# Fitting a helical minibinder to the endoribonuclease YbeY

A binder at this site on YbeY, an endoribonuclease from a Chloroflexota bacterium, must cover exposed hydrocarbon while accommodating the acids and amides set among it. Burying the first is usually favorable, but stripping water from the second is costly unless new partners take its place.

The target sequence is: MKKNINVVIQNTVQSPLKKVEIFELLNKLMTHLKIDGISINIIFTSDEELKLLNLNYRNKDQVTDILTFPVANNNFINQDVKSDDVIAGDIYIAVNHSFVRSKDKKISHELELKHLIVHGVLHLLNYSHDNDDDQLLIIEETILGINIHN

The 63-residue minibinder starts as: MLSLEEQLEIAKERMDQAKAAPLAIMKSPDADSKEGKEAKQKLAAEMIALRRKIILLESKINQ

The predicted pose of the binder on its target:
Amino acid sequence: MKKNINVVIQNTVQSPLKKVEIFELLNKLMTHLKIDGISINIIFTSDEELKLLNLNYRNKDQVTDILTFPVANNNFINQDVKSDDVIAGDIYIAVNHSFVRSKDKKISHELELKHLIVHGVLHLLNYSHDNDDDQLLIIEETILGINIHN
Amino acid sequence: MLSLEEQLEIAKERMDQAKAAPLAIMKSPDADSKEGKEAKQKLAAEMIALRRKIILLESKINQ
Repeated sequence: MKKNINVVIQNTVQSPLKKVEIFELLNKLMTHLKIDGISINIIFTSDEELKLLNLNYRNKDQVTDILTFPVANNNFINQDVKSDDVIAGDIYIAVNHSFVRSKDKKISHELELKHLIVHGVLHLLNYSHDNDDDQLLIIEETILGINIHN
Repeated sequence: MLSLEEQLEIAKERMDQAKAAPLAIMKSPDADSKEGKEAKQKLAAEMIALRRKIILLESKINQ
């Protein structure tokens, strides 16, 4: 099976997404972005672990649903990266908090998790919507096939 | 010379210890000082590095 991205998934809290769904989603994303040869870690975890990381690393005392931690030198968009040893970074997702968010948004938990995964990967690749840039939001809607930004 | 399984157990125990330490630091009077903020970032960086090590070791063991 040809893979545009190597993904390691760790479930310290069980996610409702199957691994094959995550690989298919991210291969679709990488094909769209014309990037291959990168690796990422996705950690599905507790609200408590994300709160500790958010408080300790970013000096915030808030529950969040996603954190990203790039590995140094994240210029992967224009690099020929073919090594299995190259990791773009880590994406931590709070499974239970994302369920609360999915109910607020009136979408499935699985769709919210897919949104968070795509969002996290785009952040690792230096896409941002904070700089008057709709590019991240357009990519997310294109990959997920629906309007998820109510 | 530690086996991969022994290295994994050590890394997991270190991770548990790292998860327990932030509460003491957060409640310290020095938590918001420059030194306290640096200690918090160092601890979070250790937690992230330990998770990466655990992932790598589990991958090698499962090969």

The target's strands present V8, Q10, N41, I43, F69, D90 and Y92, and an adjoining helix presents E48, E49, L52 and L53. The binder's second helix lays I48 on target F69 and I55 on V8, Q10, N41 and I43, while its R51 and R52 form salt bridges with target E49 and D90. Its first helix rests on target E49, L52 and L55.

All structures and binding changes here are computed, not measured, and reflect how a structure prediction model rates each interface. Each step modifies the best design so far, called the reference.

## Step 1: K19I and R51H

With K19I and R51H, the design is a better predicted binder. The pose shifts, and binder residue 19 moves from target E49 to T12 and S46. H51 gives up arginine's salt bridge but hydrogen-bonds to target Q10 and E49 and packs against T12, I43 and Y92. A compact polar ring may suit this mixed surface, though the two contributions cannot be separated. This variant becomes the reference.

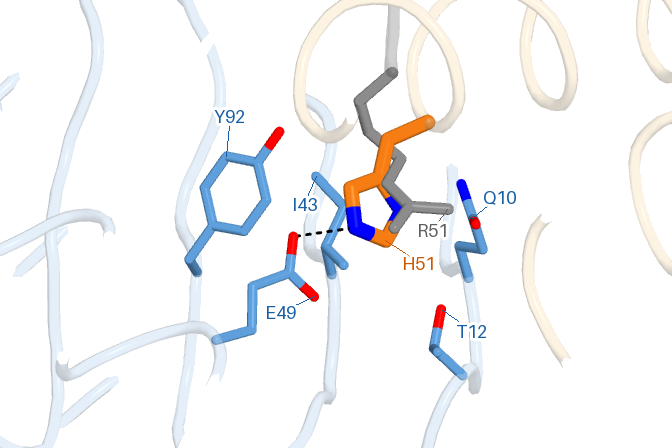
R51H beside target Q10, T12, I43, E49 and Y92, with the old side chain gray, the new one orange and target residues blue. Only one of the repeated predictions is pictured each time, with dashes for its possible hydrogen bonds; a bond that most other predictions lack is treated as absent in the text.

## Step 2: E13K, P22L and H51Q

Together, E13K, P22L and H51Q bring a predicted gain. The pose shifts again. Binder L22 keeps only target L52 of proline's partners, and binder L23 joins it there. Q51 loses histidine's hydrogen bonds but stays on target I43 and Y92, while binder R52 recovers a hydrogen bond to the F69 backbone lost in step 1. Residue 13 has no steady contact either way. Leucine packing may help, but no substitution is isolated. All three are carried forward.

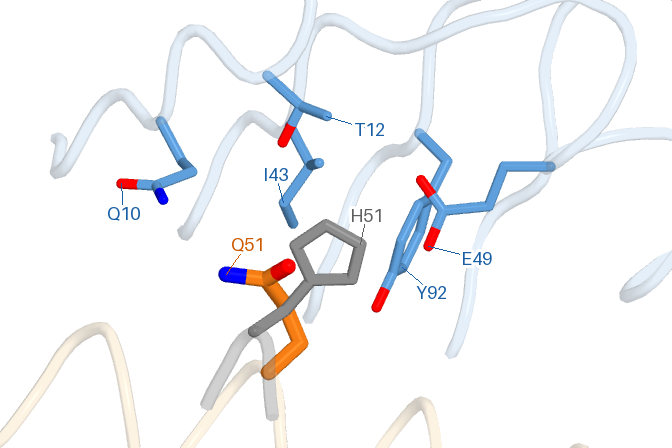
H51Q with target Q10, T12, I43, E49 and Y92.

## Step 3: L22R, Q51M and I54V

The variant with L22R, Q51M and I54V is predicted to bind far worse. The model finds no reliable placement, so only the old contacts offer clues. Arginine puts charge where leucine meets target L52, and methionine removes the amide beside I43 and Y92. Binder I54, which merely grazes Q10, seems a less likely cause.

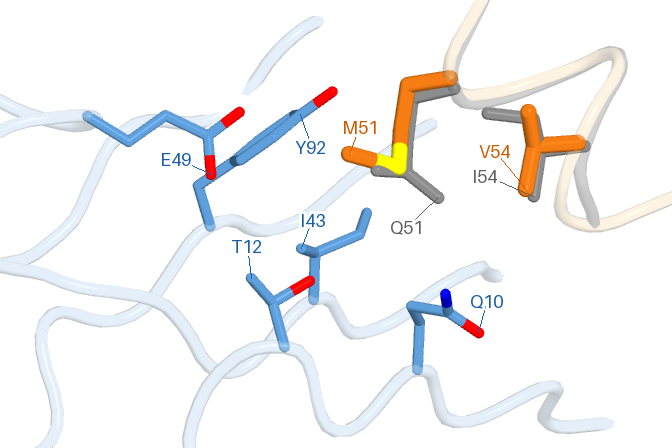
Q51M and I54V laid onto the reference pose, near target Q10, I43 and Y92.

## Step 4: M26L, K40E and R52Y

A large predicted loss follows M26L, K40E and R52Y, and the pose becomes uncertain. In the reference, binder M26 touches target L52 and K40 has no steady partner. R52 is the likeliest source of trouble, since tyrosine cannot reproduce its salt bridge with target D90.

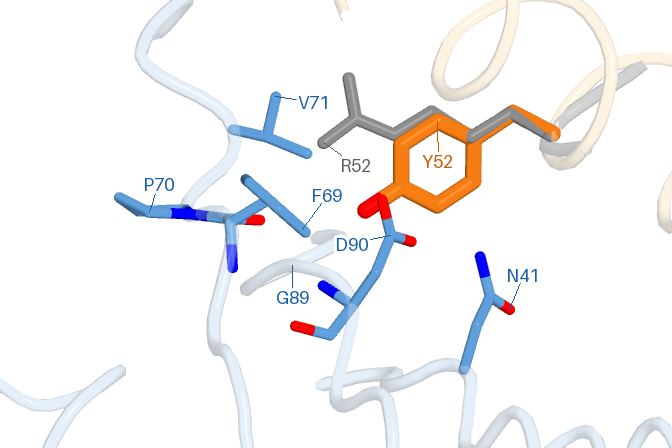
R52Y laid onto the reference pose, near target F69, P70 and D90.

## Step 5: I48V and R52K

Combining I48V with R52K gives a much poorer predicted binder, with no dependable pose. Valine shortens the side chain resting on target F69. Lysine retains the charge but lacks arginine's broad guanidinium group, which may be needed to reach both D90 and the F69 backbone. Either could be responsible.

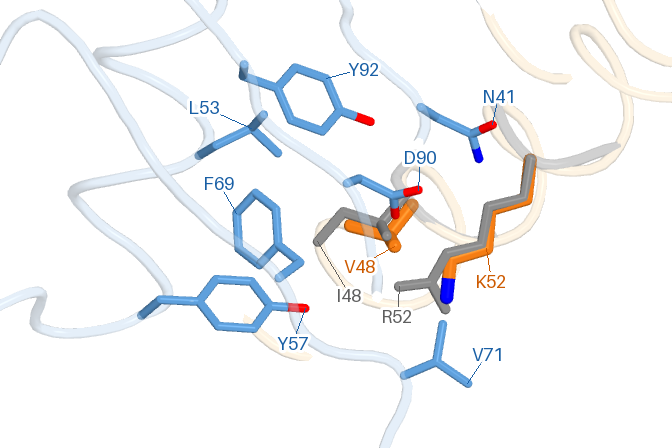
R52K and I48V laid onto the reference pose, near target F69 and D90.

## Step 6: A44R, I55Y and E58D

With A44R, I55Y and E58D, binding is predicted to be far weaker. No clear pose emerges. Binder A44 and E58 only brush target L53 and Q10, whereas I55 sits on V8, N41 and I43. Bulkier side chains at 44 or 55 may keep the helix from seating.

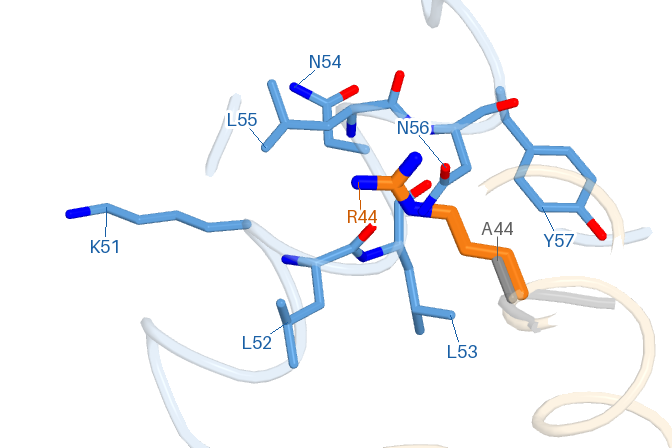
A44R laid onto the reference pose, near target L52, L53 and N56.

## Step 7: Q51F and I55V

The pair Q51F and I55V is predicted to bind much more weakly, and the model cannot place it with confidence. Both positions share target I43. Adding a rigid ring at one while trimming the other plausibly spoils their joint fit.

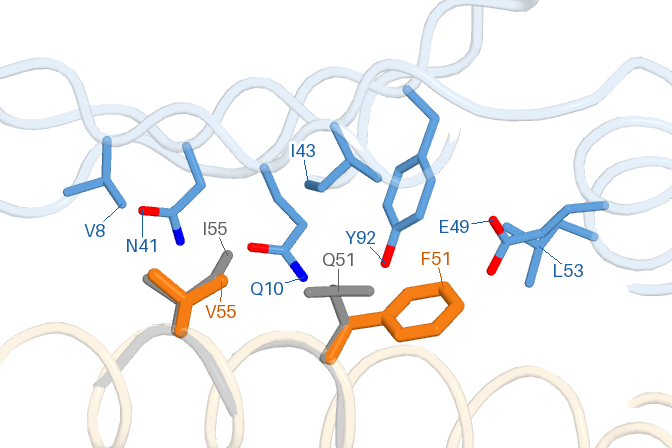
Q51F and I55V laid onto the reference pose, near target V8, I43 and Y92.

## Step 8: M26R, K37E and K40M

Predicted binding is about the same with M26R, K37E and K40M. Binder R26 still packs on target L52 and adds hydrogen bonds to the K51 and L52 backbone. E37 removes a positive charge near target R58, and M40 reaches L55. These peripheral contacts look favorable, perhaps being too exposed to count for much. The reference stays.

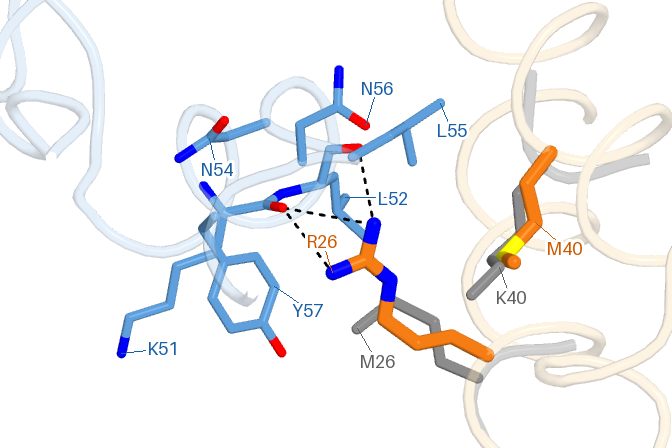
M26R and K40M beside target K51, L52 and L55.

## Step 9: A45P and M47K

A45P and M47K leave predicted binding essentially unchanged. Binder K47 keeps methionine's contact with target L53, forms a salt bridge with E49 and hydrogen-bonds to Y92. Residue 45 makes no steady contact, though proline can strain a helix. The pose shifts and binder R52 loses its packing on D90, so gains and costs may cancel. Neither substitution is kept.

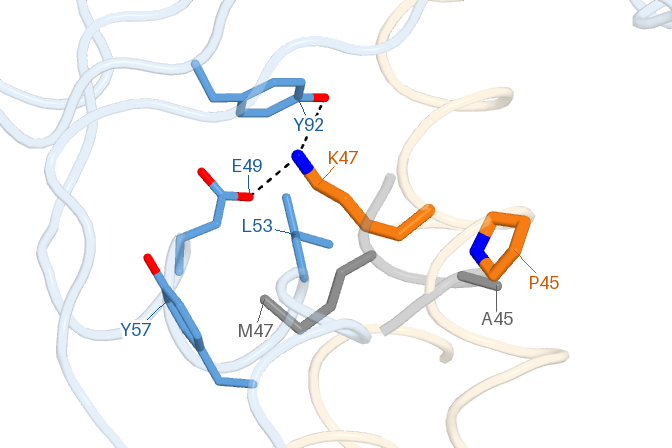
M47K and A45P with target E49, L53 and Y92.

## Step 10: K40L, Q51K and I55V

Introducing K40L, Q51K and I55V causes a large predicted loss, without a settled pose. Binder K40 has no steady contact to lose, but the other two positions cover target I43. Lysine may bring an unpaired charge there just as valine reduces the packing.

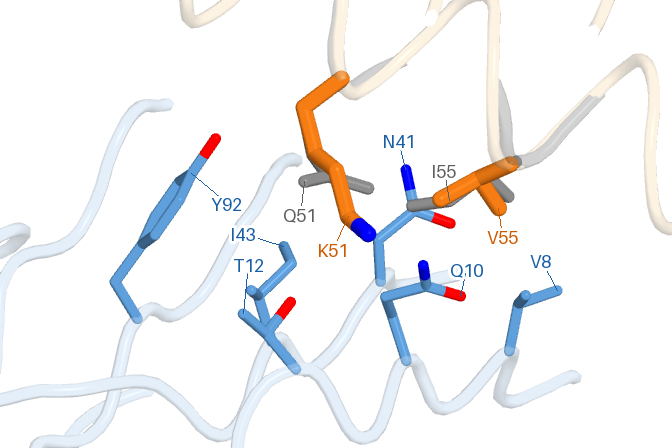
Q51K and I55V laid onto the reference pose, near target V8, I43 and Y92.

## Step 11: Q51A

Q51A alone makes a far poorer predicted binder, with no reliable pose. Here the cause is isolated to one side chain. Alanine presumably cannot span the distance to target I43 and Y92 as glutamine does.

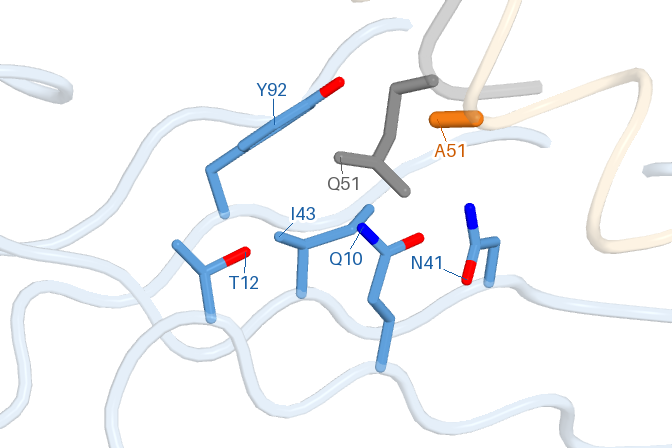
Q51A with target Q10, I43 and Y92.

## Step 12: Q51E and I55W

The design carrying Q51E and I55W is predicted to bind far worse, and its placement is uncertain. Glutamate keeps glutamine's shape but brings negative charge toward target E49. Tryptophan may be too large for isoleucine's place over V8, N41 and I43.

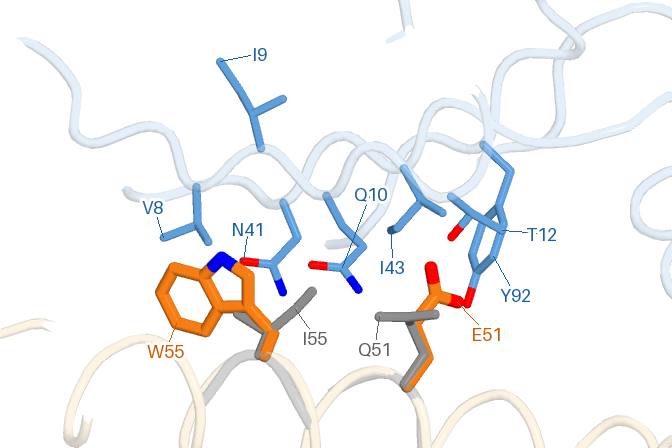
Q51E and I55W laid onto the reference pose, near target V8, N41 and I43.

## Step 13: I55K

On its own, I55K gives a predicted loss. The binder adopts a different pose, in which K55 has no steady target contact. The patch formed by target V8, N41 and I43 offers no counter-charge, which probably makes lysine costly to bury there.

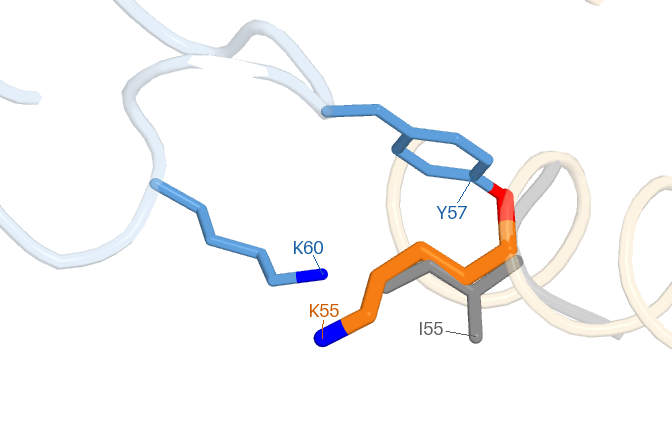
I55K with the old binder laid onto the new pose, showing target Y57 and K60.

## Step 14: A20K, L22Y and K40L

A20K, L22Y and K40L yield a much poorer predicted binder. Binder Y22 packs on target L52 and hydrogen-bonds to its backbone and to N56. L40 skims L55 and N56, and residue 20 stays out of contact. Binder L23 leaves target L52, and M47 moves from L53 to L52. These modest changes do not explain the size of the loss.

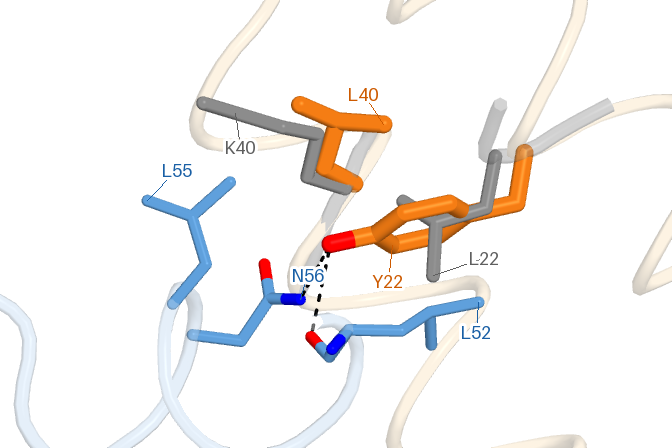
L22Y and K40L beside target L52, L55 and N56.

## Step 15: K40L and Q51R

With K40L and Q51R, the design is predicted to bind more weakly. The restored arginine retains target I43 and Y92 and adds a hydrogen bond to Q10 and a salt bridge with E49, while L40 only grazes L55. Desolvating the arginine may cost more than these bonds return, but K40L, present only in losing variants, could also contribute.

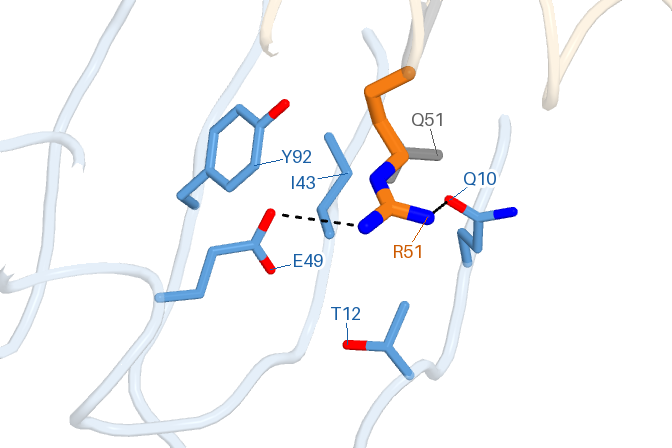
Q51R with target Q10, I43, E49 and Y92.

## Step 16: A44G and I48L

A large predicted loss accompanies A44G and I48L, and no convincing pose remains. Glycine removes a light touch on target L53 and tends to loosen helices. Leucine matches isoleucine's volume but branches differently, possibly fitting target F69 less well.

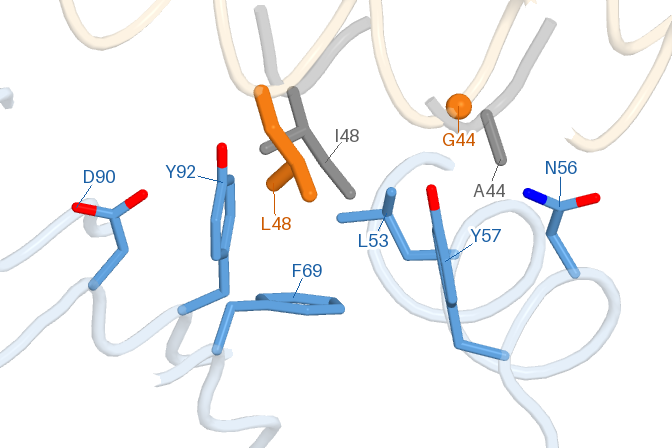
I48L and A44G laid onto the reference pose, near target L53 and F69.

## Step 17: L23R

The single substitution L23R is predicted to bind more tightly. Binder R23 packs on target L52 as leucine does and adds a salt bridge with E48. Arginine seems suited to this boundary, its hydrocarbon stem covering the leucine while its charged tip meets the acid. This variant is the new reference.

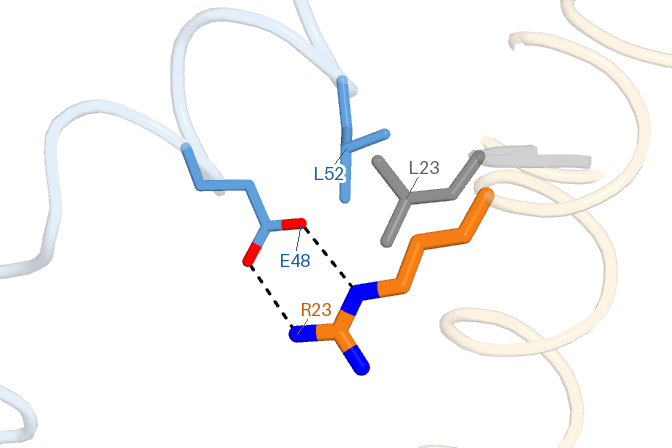
L23R beside target E48 and L52.

## Step 18: M26N and K53R

Pairing M26N with K53R is predicted to weaken binding greatly, leaving the pose unresolved. In the reference, binder M26 has only slight contact with target L52, and K53 has no steady partner. The contacts offer no explanation.

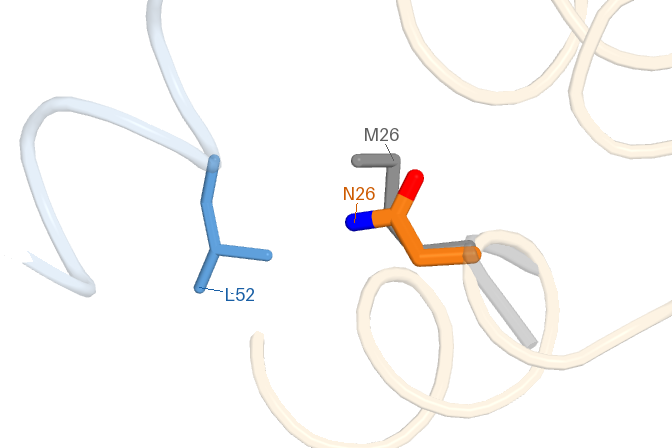
M26N laid onto the reference pose, near target L52.

## Step 19: M15H, M26N and K40M

M15H, M26N and K40M produce no clear predicted change. Binder N26 packs on target L52 and hydrogen-bonds to R58, while H15 brushes E49 and M40 brushes L55 and R58. Asparagine at 26 is therefore tolerated in this company, suggesting that the loss in step 18 depends on K53R or on the combination. The reference is retained.

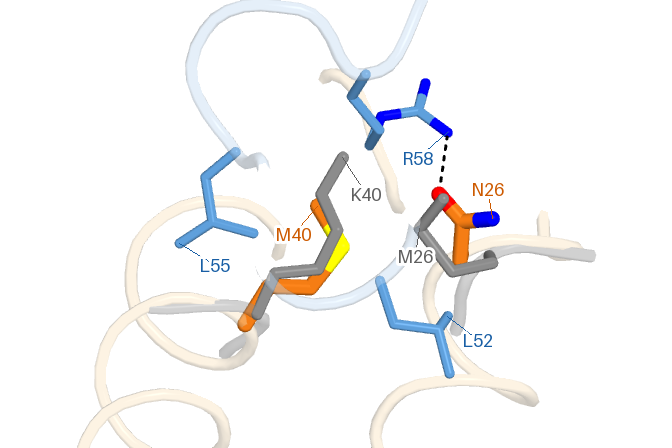
M26N and K40M beside target L52, L55 and R58.

## What this target wants from a binder

The best design comes from step 17 and carries E13K, K19I, P22L, L23R and R51Q. It has a confidently modelled interface and is predicted to bind far better than the start.

Its sequence is: MLSLEEQLEIAKKRMDQAIAALRAIMKSPDADSKEGKEAKQKLAAEMIALQRKIILLESKINQ

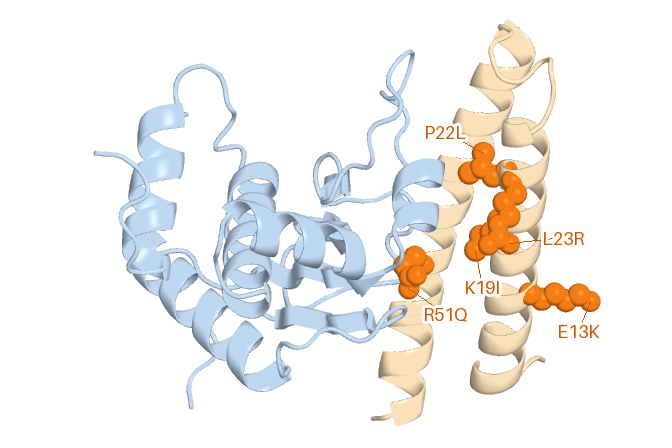
The final complex, with the target pale blue, the binder pale orange and side chains that differ from the start as orange spheres.

The predictions favor a closely fitted second helix, with I48 on target L53 and F69, Q51 on I43, R52 pairing with D90 and the F69 backbone, and I55 on V8 and N41. Position 51 appears to suit a medium-sized, neutral polar side chain, and position 55 a branched hydrocarbon. Single substitutions argue against alanine at 51 and lysine at 55. Evidence for keeping I48, R52 and a small A44 comes only from combined changes, but even conservative replacements at 48 and 52 occur in large predicted losses.

On the first helix, the predictions favor leucine at 22 against target L52 and arginine at 23, bridging L52 and E48. Positions 26, 37, 40 and 47 accept some changes without a predicted gain. Extra hydrogen bonds alone are a poor guide, and the safer course is to preserve the core's shape and add a matching charge at its edge.